The target is ribosomal RNA small subunit methyltransferase G from Helicobacter.

Target sequence: MNLSTLAPYIDKNLDLQTIKQNLNLYTTILLEWNQTHNLTGAQSAQDIQKNIIDSLYPLCFLRDFELCLDVGSGAGFPAIALAIAKPKQEFILSEPRAKRAAFLLFVKQKLKLHNIHIEKKSIQEIHTKADLITSRAVMPTSKLLHLCSKNLTHNGYYLLYKGELSATLPNNLKSQIFKRDERIYLYIKGEI

Starting minibinder sequence: MDRDELWERLMRLVIQLAEHADDDDSEDEEAFFELIVEFLEQVASRRSIREVIRALQEALRRQR

Backbone model:
Amino acid sequence: MNLSTLAPYIDKNLDLQTIKQNLNLYTTILLEWNQTHNLTGAQSAQDIQKNIIDSLYPLCFLRDFELCLDVGSGAGFPAIALAIAKPKQEFILSEPRAKRAAFLLFVKQKLKLHNIHIEKKSIQEIHTKADLITSRAVMPTSKLLHLCSKNLTHNGYYLLYKGELSATLPNNLKSQIFKRDERIYLYIKGEI
Amino acid sequence: MDRDELWERLMRLVIQLAEHADDDDSEDEEAFFELIVEFLEQVASRRSIREVIRALQEALRRQR
């Protein structure tokens, strides 16, 4: 996996080779589970690696954060990839479905990712405030913002991973759109 | 057997047991994975991991 363009935005205290090894191990675990459990639509290591690069691209434009809350974590995109690349930042993964939560816990334990905390809970059940909220879930943007407003710190941001055809901006919030290939990123400042 | 080998064995058993579920997202599959989540959240000693492996292997035999 080639991370050279992202290397300046990855934690310099870790060997880039260690990060590549962890991302490759995550890919292997996901491929194995996906053969029997349909965790993701990705069908190959190449598809998973593309999803990993798509997950990491926002490191080029994200402001600094200390705690990320990932909503509907699923197979771990984007949060597992981000947490491997940013080991000094803390990540809470909200995933209410037990099979997907079990997968995320396996990855955490196998890779020894001490900065990841999996919650088998929906976002409504989580009370923690974070300065970054991420999601790649299919939930409409307005619903996600409504459910998560209690979870965002002052001056916090939402980062939403969207398909090309679904990029809708909220009218009442300061927002930026970033694009790479087919992926659209909504970067939204929370209400004051 | 070291901790890494025990985790690998546990992972393979979880995959095998889930393959016996009749329906994806069934009540039985959800209940099974709820037990796995509960175990994984309690960082267990090597002895506790072995006991869970034994219980899962017995459950797999009874499903045959």
């Amino acid at each position: 996996m080639n991370l050279s363009t992202l290397a300046p935005y990855i934690d310099k205290n870790l060997d880039l080779q260690t990060i590549k090894q962890n991302l490759n191990l995550y890919t292997t675990i996901l491929l194995e589970w996906n053969q029997t459990h349909n965790l993701t639509g990705a069908q190959s290591a190449q598809d998973i690696q593309k999803n990993i690069i798509d997950s990491l691209y926002p490191l080029c434009f994200l402001r600094d954060f200390e705690l990320c809350l990932d909503v509907g974590s699923g197979a771990g995109f984007p949060a597992i990839a981000l947490a491997i690349a940013k080991p000094k930042q803390e990540f809470i993964l909200s995933e209410p479905r037990a099979k997907r939560a079990a997968f995320l816990l396996f990855v955490k334990q196998k890779l020894k990712l001490h900065n990841i905390h999996i919650e088998k809970k929906s976002i409504q059940e989580i009370h923690t405030k974070a300065d970054l909220i991420t999601s790649r879930a299919v939930m409409p943007t307005s619903k996600l913002l409504h459910l998560c407003s209690k979870n965002l710190t002052h001056n916090g941001y939402y980062l939403l991973y969207k398909g090309e055809l679904s990029a809708t901006l909220p009218n009442n919030l300061k927002s930026q759109i970033f694009k790479r290939d087919e992926r659209i990123y909504l970067y939204i400042k929370g209400e004051i | 057997m070291d901790r890494d080998e025990l985790w690998e064995r546990l992972m393979r058993l979880v995959i095998q047991l889930a393959e016996h579920a009749d329906d994806d997202d069934s009540e039985d599959e959800e209940a099974f994975f709820e037990l796995i989540v509960e175990f994984l959240e309690q960082v267990a000693s090597r002895r506790s991991i072995r006991e869970v492996i034994r219980a899962l292997q017995e459950a797999l035999r009874r499903q045959r």

All structures and binding effects described here are predicted by computation, and none has been measured.

What happens when the binder receives D4F/E19D/E29K? D4 and E19 lie in its first helix and E29 in its second, and none has assignable contacts because the starting design has no reliably modelled position on the target. The combination is predicted to be deleterious. The variant is no easier to place, so contacts cannot explain the result, and the starting design remains the parent sequence.

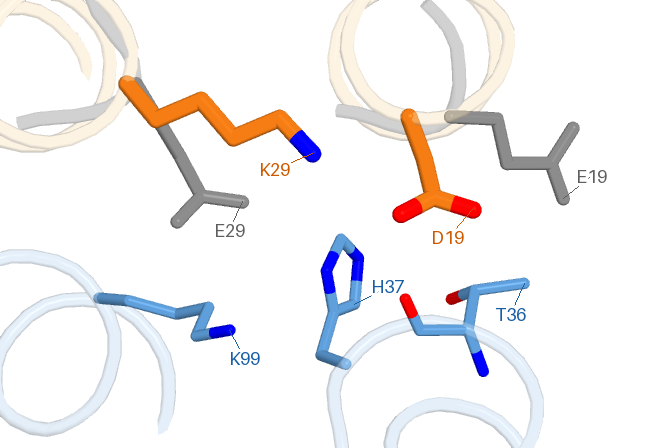
E19D and E29K near target T36, H37 and K99, with old side chains in gray, new ones in orange and target residues in blue. Throughout, dashed lines are the polar contacts of just the one model drawn; only those that persist from model to model count as bonds in the text.

How does W7F/V14Q/D25T compare? Binder W7 and V14 are in the first helix and D25 is in the following loop, all without known partners. This variant is a poorer predicted binder and is discarded. Its placement is also uncertain, and the loss cannot be assigned to any one mutation.

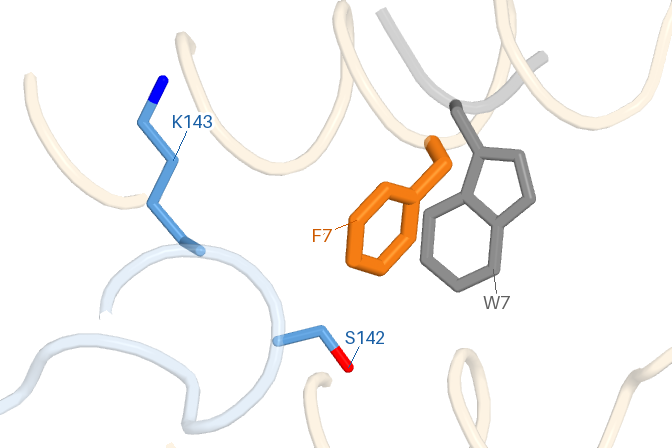
W7F near target S142 and K143, with the parent superimposed on the variant's pose.

What about adding aromatic rings with E19Y/D25W/E34Y? The acidic residues they replace sit in the binder's first helix, loop and second helix, again with no defined contacts. The mutations are predicted to weaken binding and are dropped. Large rings can bury a lot of surface, but here no dependable binding mode emerges.

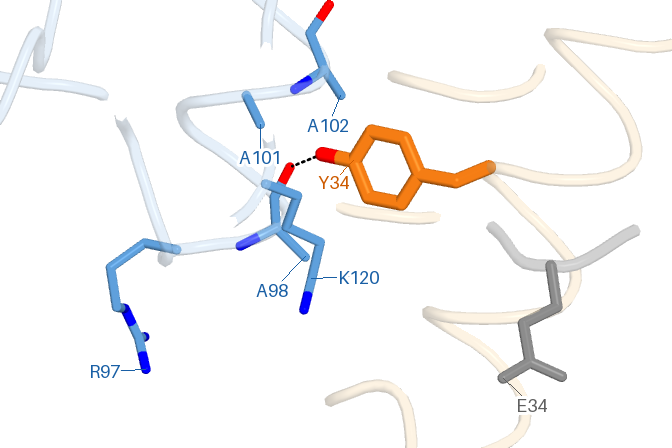
E34Y near target R97, A98, A101, A102 and K120, with the parent superimposed on the variant's pose.

What does W7F do alone? The tryptophan in the binder's first helix has no established partner in the parent sequence. The mutation is predicted to be beneficial and is carried forward. The binder now takes a defined position, with F7 against F106, Q109 and K110 on a target helix. The smaller ring may fit this surface more easily than tryptophan does. The earlier variant containing W7F was therefore probably held back by V14Q, D25T or both.

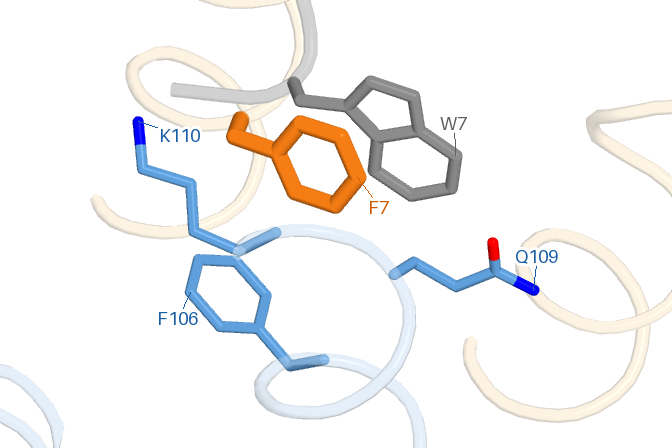
W7F beside target F106, Q109 and K110.

How does this parent sequence respond to D4E/I15R/A44N? In the binder's first helix, D4 grazes target K110 and I15 grazes target T36 and H37, while A44 in the second helix has no lasting contact. The variant is a better predicted binder and becomes the parent sequence. R15 only brushes target T36, and neither E4 nor N44 holds a partner, so the contacts do not explain the gain. Replacing a largely exposed isoleucine with a polar residue may help, but that mutation is not tested alone.

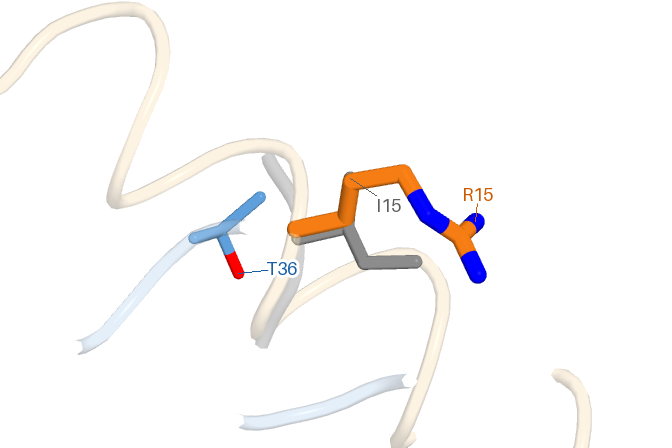
I15R beside target T36.

What is the effect of V14K/E34D/V37I? Binder V14 rests on target W33 and H37, with a hydrogen bond from its backbone to H37. In the binder's second helix, E34 forms a salt bridge with target K120, and V37 lies against target A101, A102, L105 and K120. Together the mutations are predicted to be deleterious, and the parent sequence stays.

K14 still meets target W33 and H37 and hydrogen-bonds to T36 and H37. D34 keeps the salt bridge, I37 sits on target A98, A101 and A102, and binder L10 gains packing against target F106. These plausible contacts do not reveal which mutation is costly.

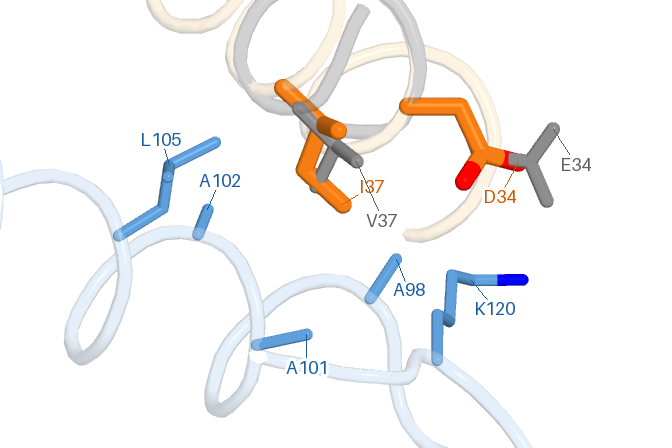
V37I and E34D beside target A98, A101, A102, L105 and K120.

How does the binder's first helix take V14Q/L17I/A18G? V14 touches target W33 and H37, L17 touches target H37, and A18 touches target T36. The variant is predicted to weaken binding greatly and is set aside. It can no longer be placed reliably. Glutamine makes a nonpolar contact polar, isoleucine branches close to the backbone, and glycine removes a methyl group and tends to destabilize helices. Any of these could undermine this face of the helix.

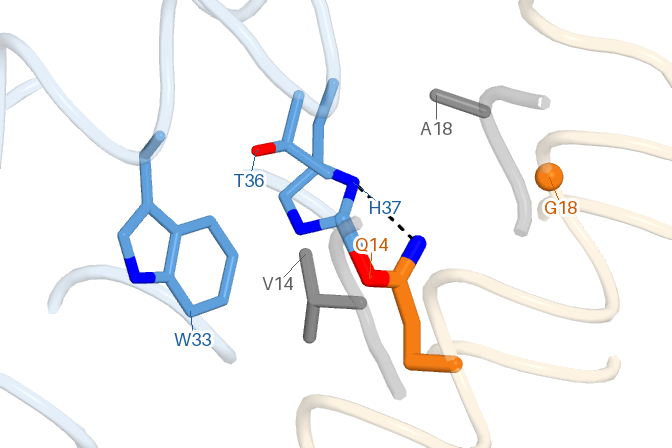
V14Q and A18G near target W33, T36 and H37.

What follows from L10V/M11L/V37I, which exchanges one set of hydrophobic residues for another? In the binder's first helix, L10 lightly touches target F106, and M11 lies on target E32 and W33. V37 in the second helix contacts target A101, A102, L105 and K120. The result is a much better predicted binder, and all three mutations enter the parent sequence.

V10 has no persistent contact, but L11 now lies against target F106, Q109 and K110, a different patch from the one methionine used. I37 covers target A98, A101 and A102, whose small side chains plausibly leave room for its extra carbon. Binder D23 and N44 gain hydrogen bonds to target N38 and Q109, respectively, and binder E30 gains a salt bridge with target K120. Binder E41 loses its packing on target L105. The binder seems to settle into a better fit, though the credit cannot be divided among the mutations.

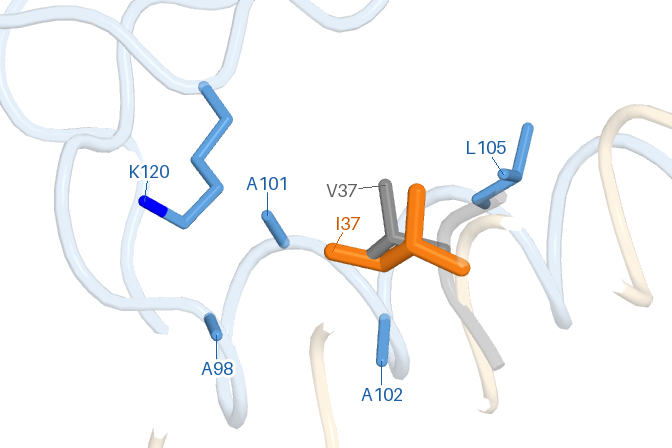
V37I beside target A98, A101, A102, L105 and K120.

Does side-chain length matter in E34D, where the charge is unchanged? Binder E34 both lies against K120, on a target strand, and forms a salt bridge with it. Shortening it is predicted to be strongly deleterious, so glutamate stays.

D34 keeps the salt bridge but loses the packing. Farther away, binder E4 trades target K112 for K110, binder E8 loses target K110, and binder L11 leaves target Q109. Binder R3 hydrogen-bonds to the backbone of target Q109 but comes close to the positive charge of K112. Glutamate's extra methylene probably lets it reach the lysine without pulling the rest of the binder out of place.

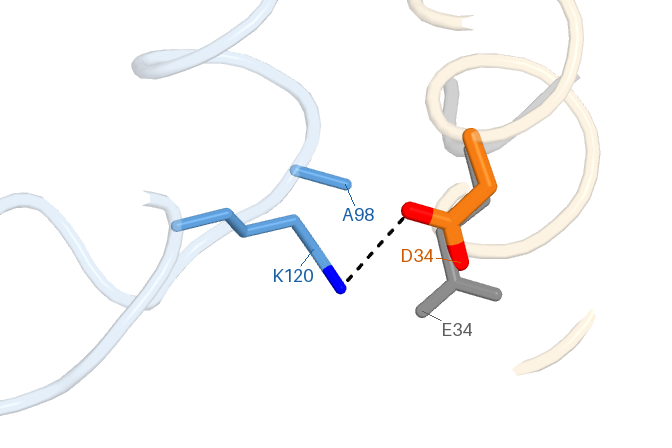
E34D beside target A98 and K120.

Can an isomer stand in for leucine, as in L11I? In the parent sequence, this first-helix leucine nestles against target F106, Q109 and K110. The variant is a far poorer predicted binder and is not kept.

I11 touches target W33 and F106 instead. The salt bridges from binder E4 to target K112 and from binder E8 to target K110 disappear, as does the contact of binder V14 with target F106. Binder R3 again bonds to the target's Q109 backbone and presses against the like-charged K112. Isoleucine branches nearer the backbone, which probably seats the helix differently. Since methionine also lay toward W33, shape appears to matter here beyond hydrophobicity.

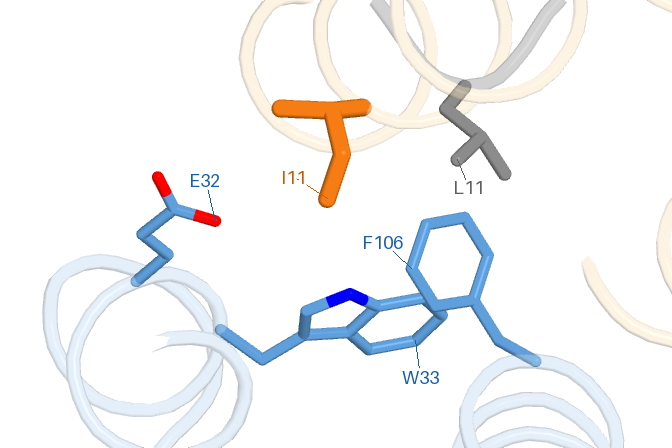
L11I beside target E32, W33 and F106, with the parent superimposed on the variant's pose.

What does D22P do in the loop between the binder's first two helices? D22 has no sustained contact with the target. The mutation is predicted to strengthen binding and joins the parent sequence. P22 has no steady partner either, and neighboring D23 stops packing against target H37, so contacts do not account for the gain. Proline may stiffen the loop in a useful shape, or removing a charge may ease repulsion within this run of aspartates.

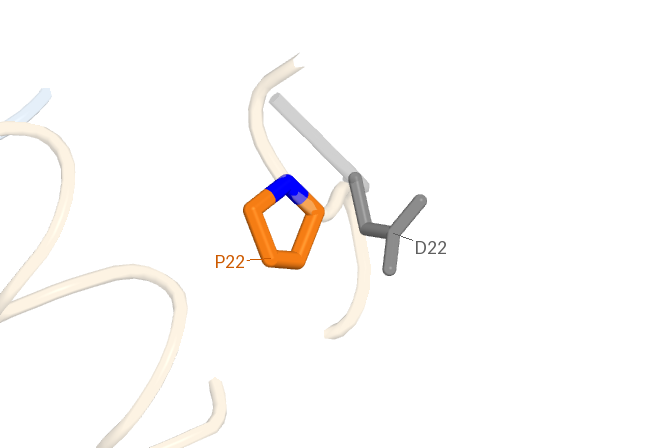
D22P, with no target residue close enough to be drawn.

How does R3M/V14K/A18G fare in the binder's first helix? R3 has no regular partner, and V14 now rests on target F106. A18 lies on target W33, and its backbone hydrogen-bonds to target H37. The combination is predicted to be highly deleterious and is rejected. No trustworthy placement remains. As with V14Q/L17I/A18G, a polar residue at 14 accompanies glycine at 18, which suggests that the helix depends on at least one of these small nonpolar side chains.

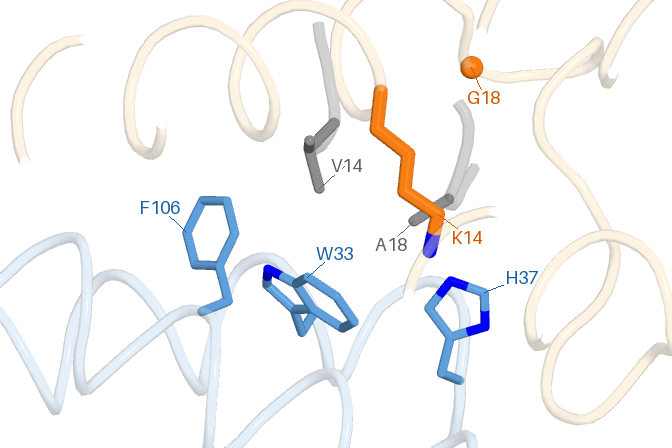
A18G and V14K near target W33, H37 and F106, with the variant superimposed on the parent's pose.

What happens to the binder's second helix with F33S/E41D/N44K? F33 spans two target helices, touching H37 on one and A98, K99 and A102 on the other. E41 only skims target L105, and N44 skims target Q109. The variant is predicted to weaken binding sharply, leaving the parent sequence unchanged.

S33 reaches only target A98, D41 still skims L105, and K44 lands near the positive charge of target K108. Binder D23 and E29 lose their salt bridges with target K99, although E29 now packs against it, and binder A18 loses its hydrogen bond to target H37. The gap left by the ring is a likely cause, but charge repulsion may contribute, and neither is isolated.

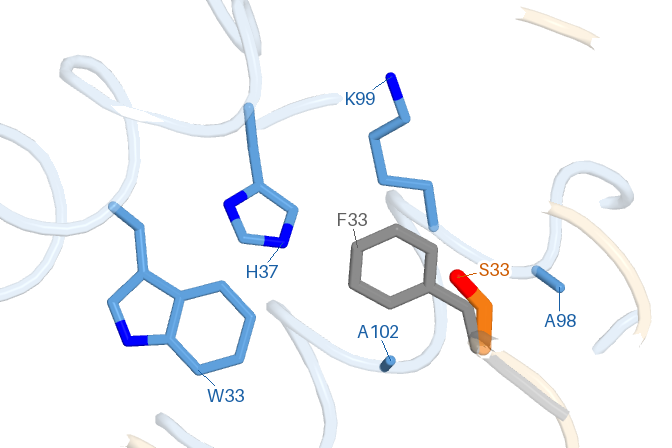
F33S beside target W33, H37, A98, K99 and A102.

What is the effect of V14K by itself? The binder's valine makes a nonpolar contact with target F106. This variant is a much poorer predicted binder, and valine is retained.

The binder shifts, and K14 forms a salt bridge with target E32, packs against W33 and H37, and hydrogen-bonds to T36 and, through its backbone, H37. Meanwhile binder E4, E8 and L11 lose their contacts with target K112, K110 and Q109, respectively. Lysine seems to satisfy its charge at the expense of the whole helix's fit. It may also have contributed to the losses in both earlier variants that carried it.

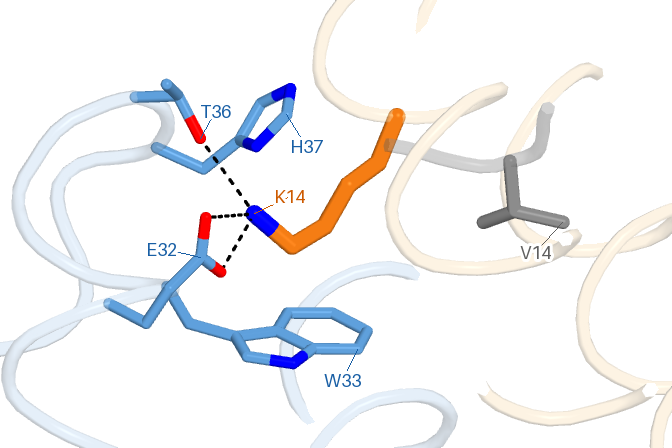
V14K beside target E32, W33, T36 and H37, with the parent superimposed on the variant's pose.

What does a negative charge in the binder's third helix do, as in A55E? A55 makes no stable contact with the target. The mutation is predicted to be neutral and is not adopted. E55 finds no partner either, consistent with a position away from the interface.

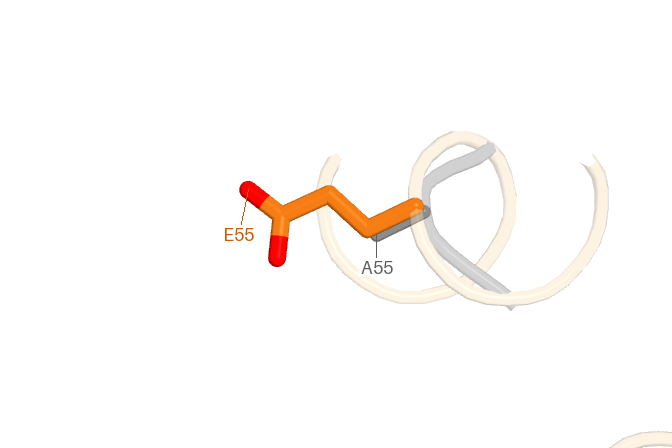
A55E, with no target residue close enough to be drawn.

The best design overall is the variant that introduced D22P, carrying D4E/W7F/L10V/M11L/I15R/D22P/V37I/A44N relative to the start. It is a far better predicted binder than the starting design, and its interface is modelled with confidence.

Final sequence: MDREELFERVLRLVRQLAEHAPDDDSEDEEAFFELIIEFLEQVNSRRSIREVIRALQEALRRQR

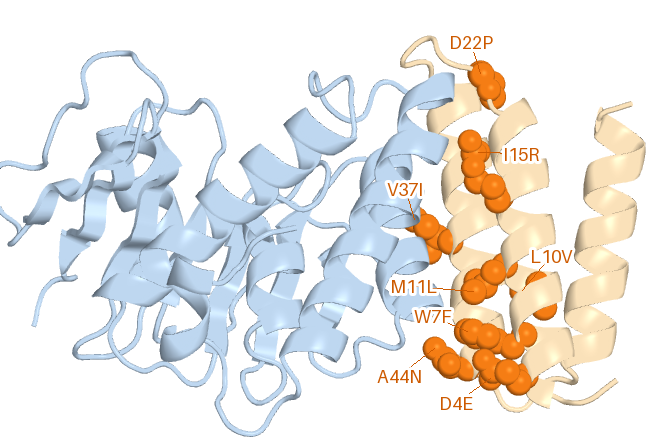
The final complex, with the target in pale blue, the binder in pale orange and side chains that differ from the start as orange spheres.

For this target, the predictions favor nonpolar side chains of particular shapes along the helix running from target A98 to K110. The binder's first helix places F7 on Q109, L11 on F106, Q109 and K110, and V14 on F106. Its second helix places F33 across H37, A98, K99 and A102, I36 and I37 over the alanine patch, and L40 on L105 and F106. Binder R15 and A18 cover target W33 on the other helix, with hydrogen bonds from R15 to the E32 backbone and from the A18 backbone to H37.

Around this core, the predictions favor acidic residues facing the target's basic ones. Binder E4 pairs with K112, E8 with K110, D23 and E29 with K99, E30 with R97 and K120, and E34 with K120. Proline is favored at loop position 22.

Single mutations argue against tryptophan at binder position 7, isoleucine at 11, lysine at 14 and aspartate at 34. Glycine at 18, serine at 33 and lysine at 44 also look risky, although they appear only in combinations.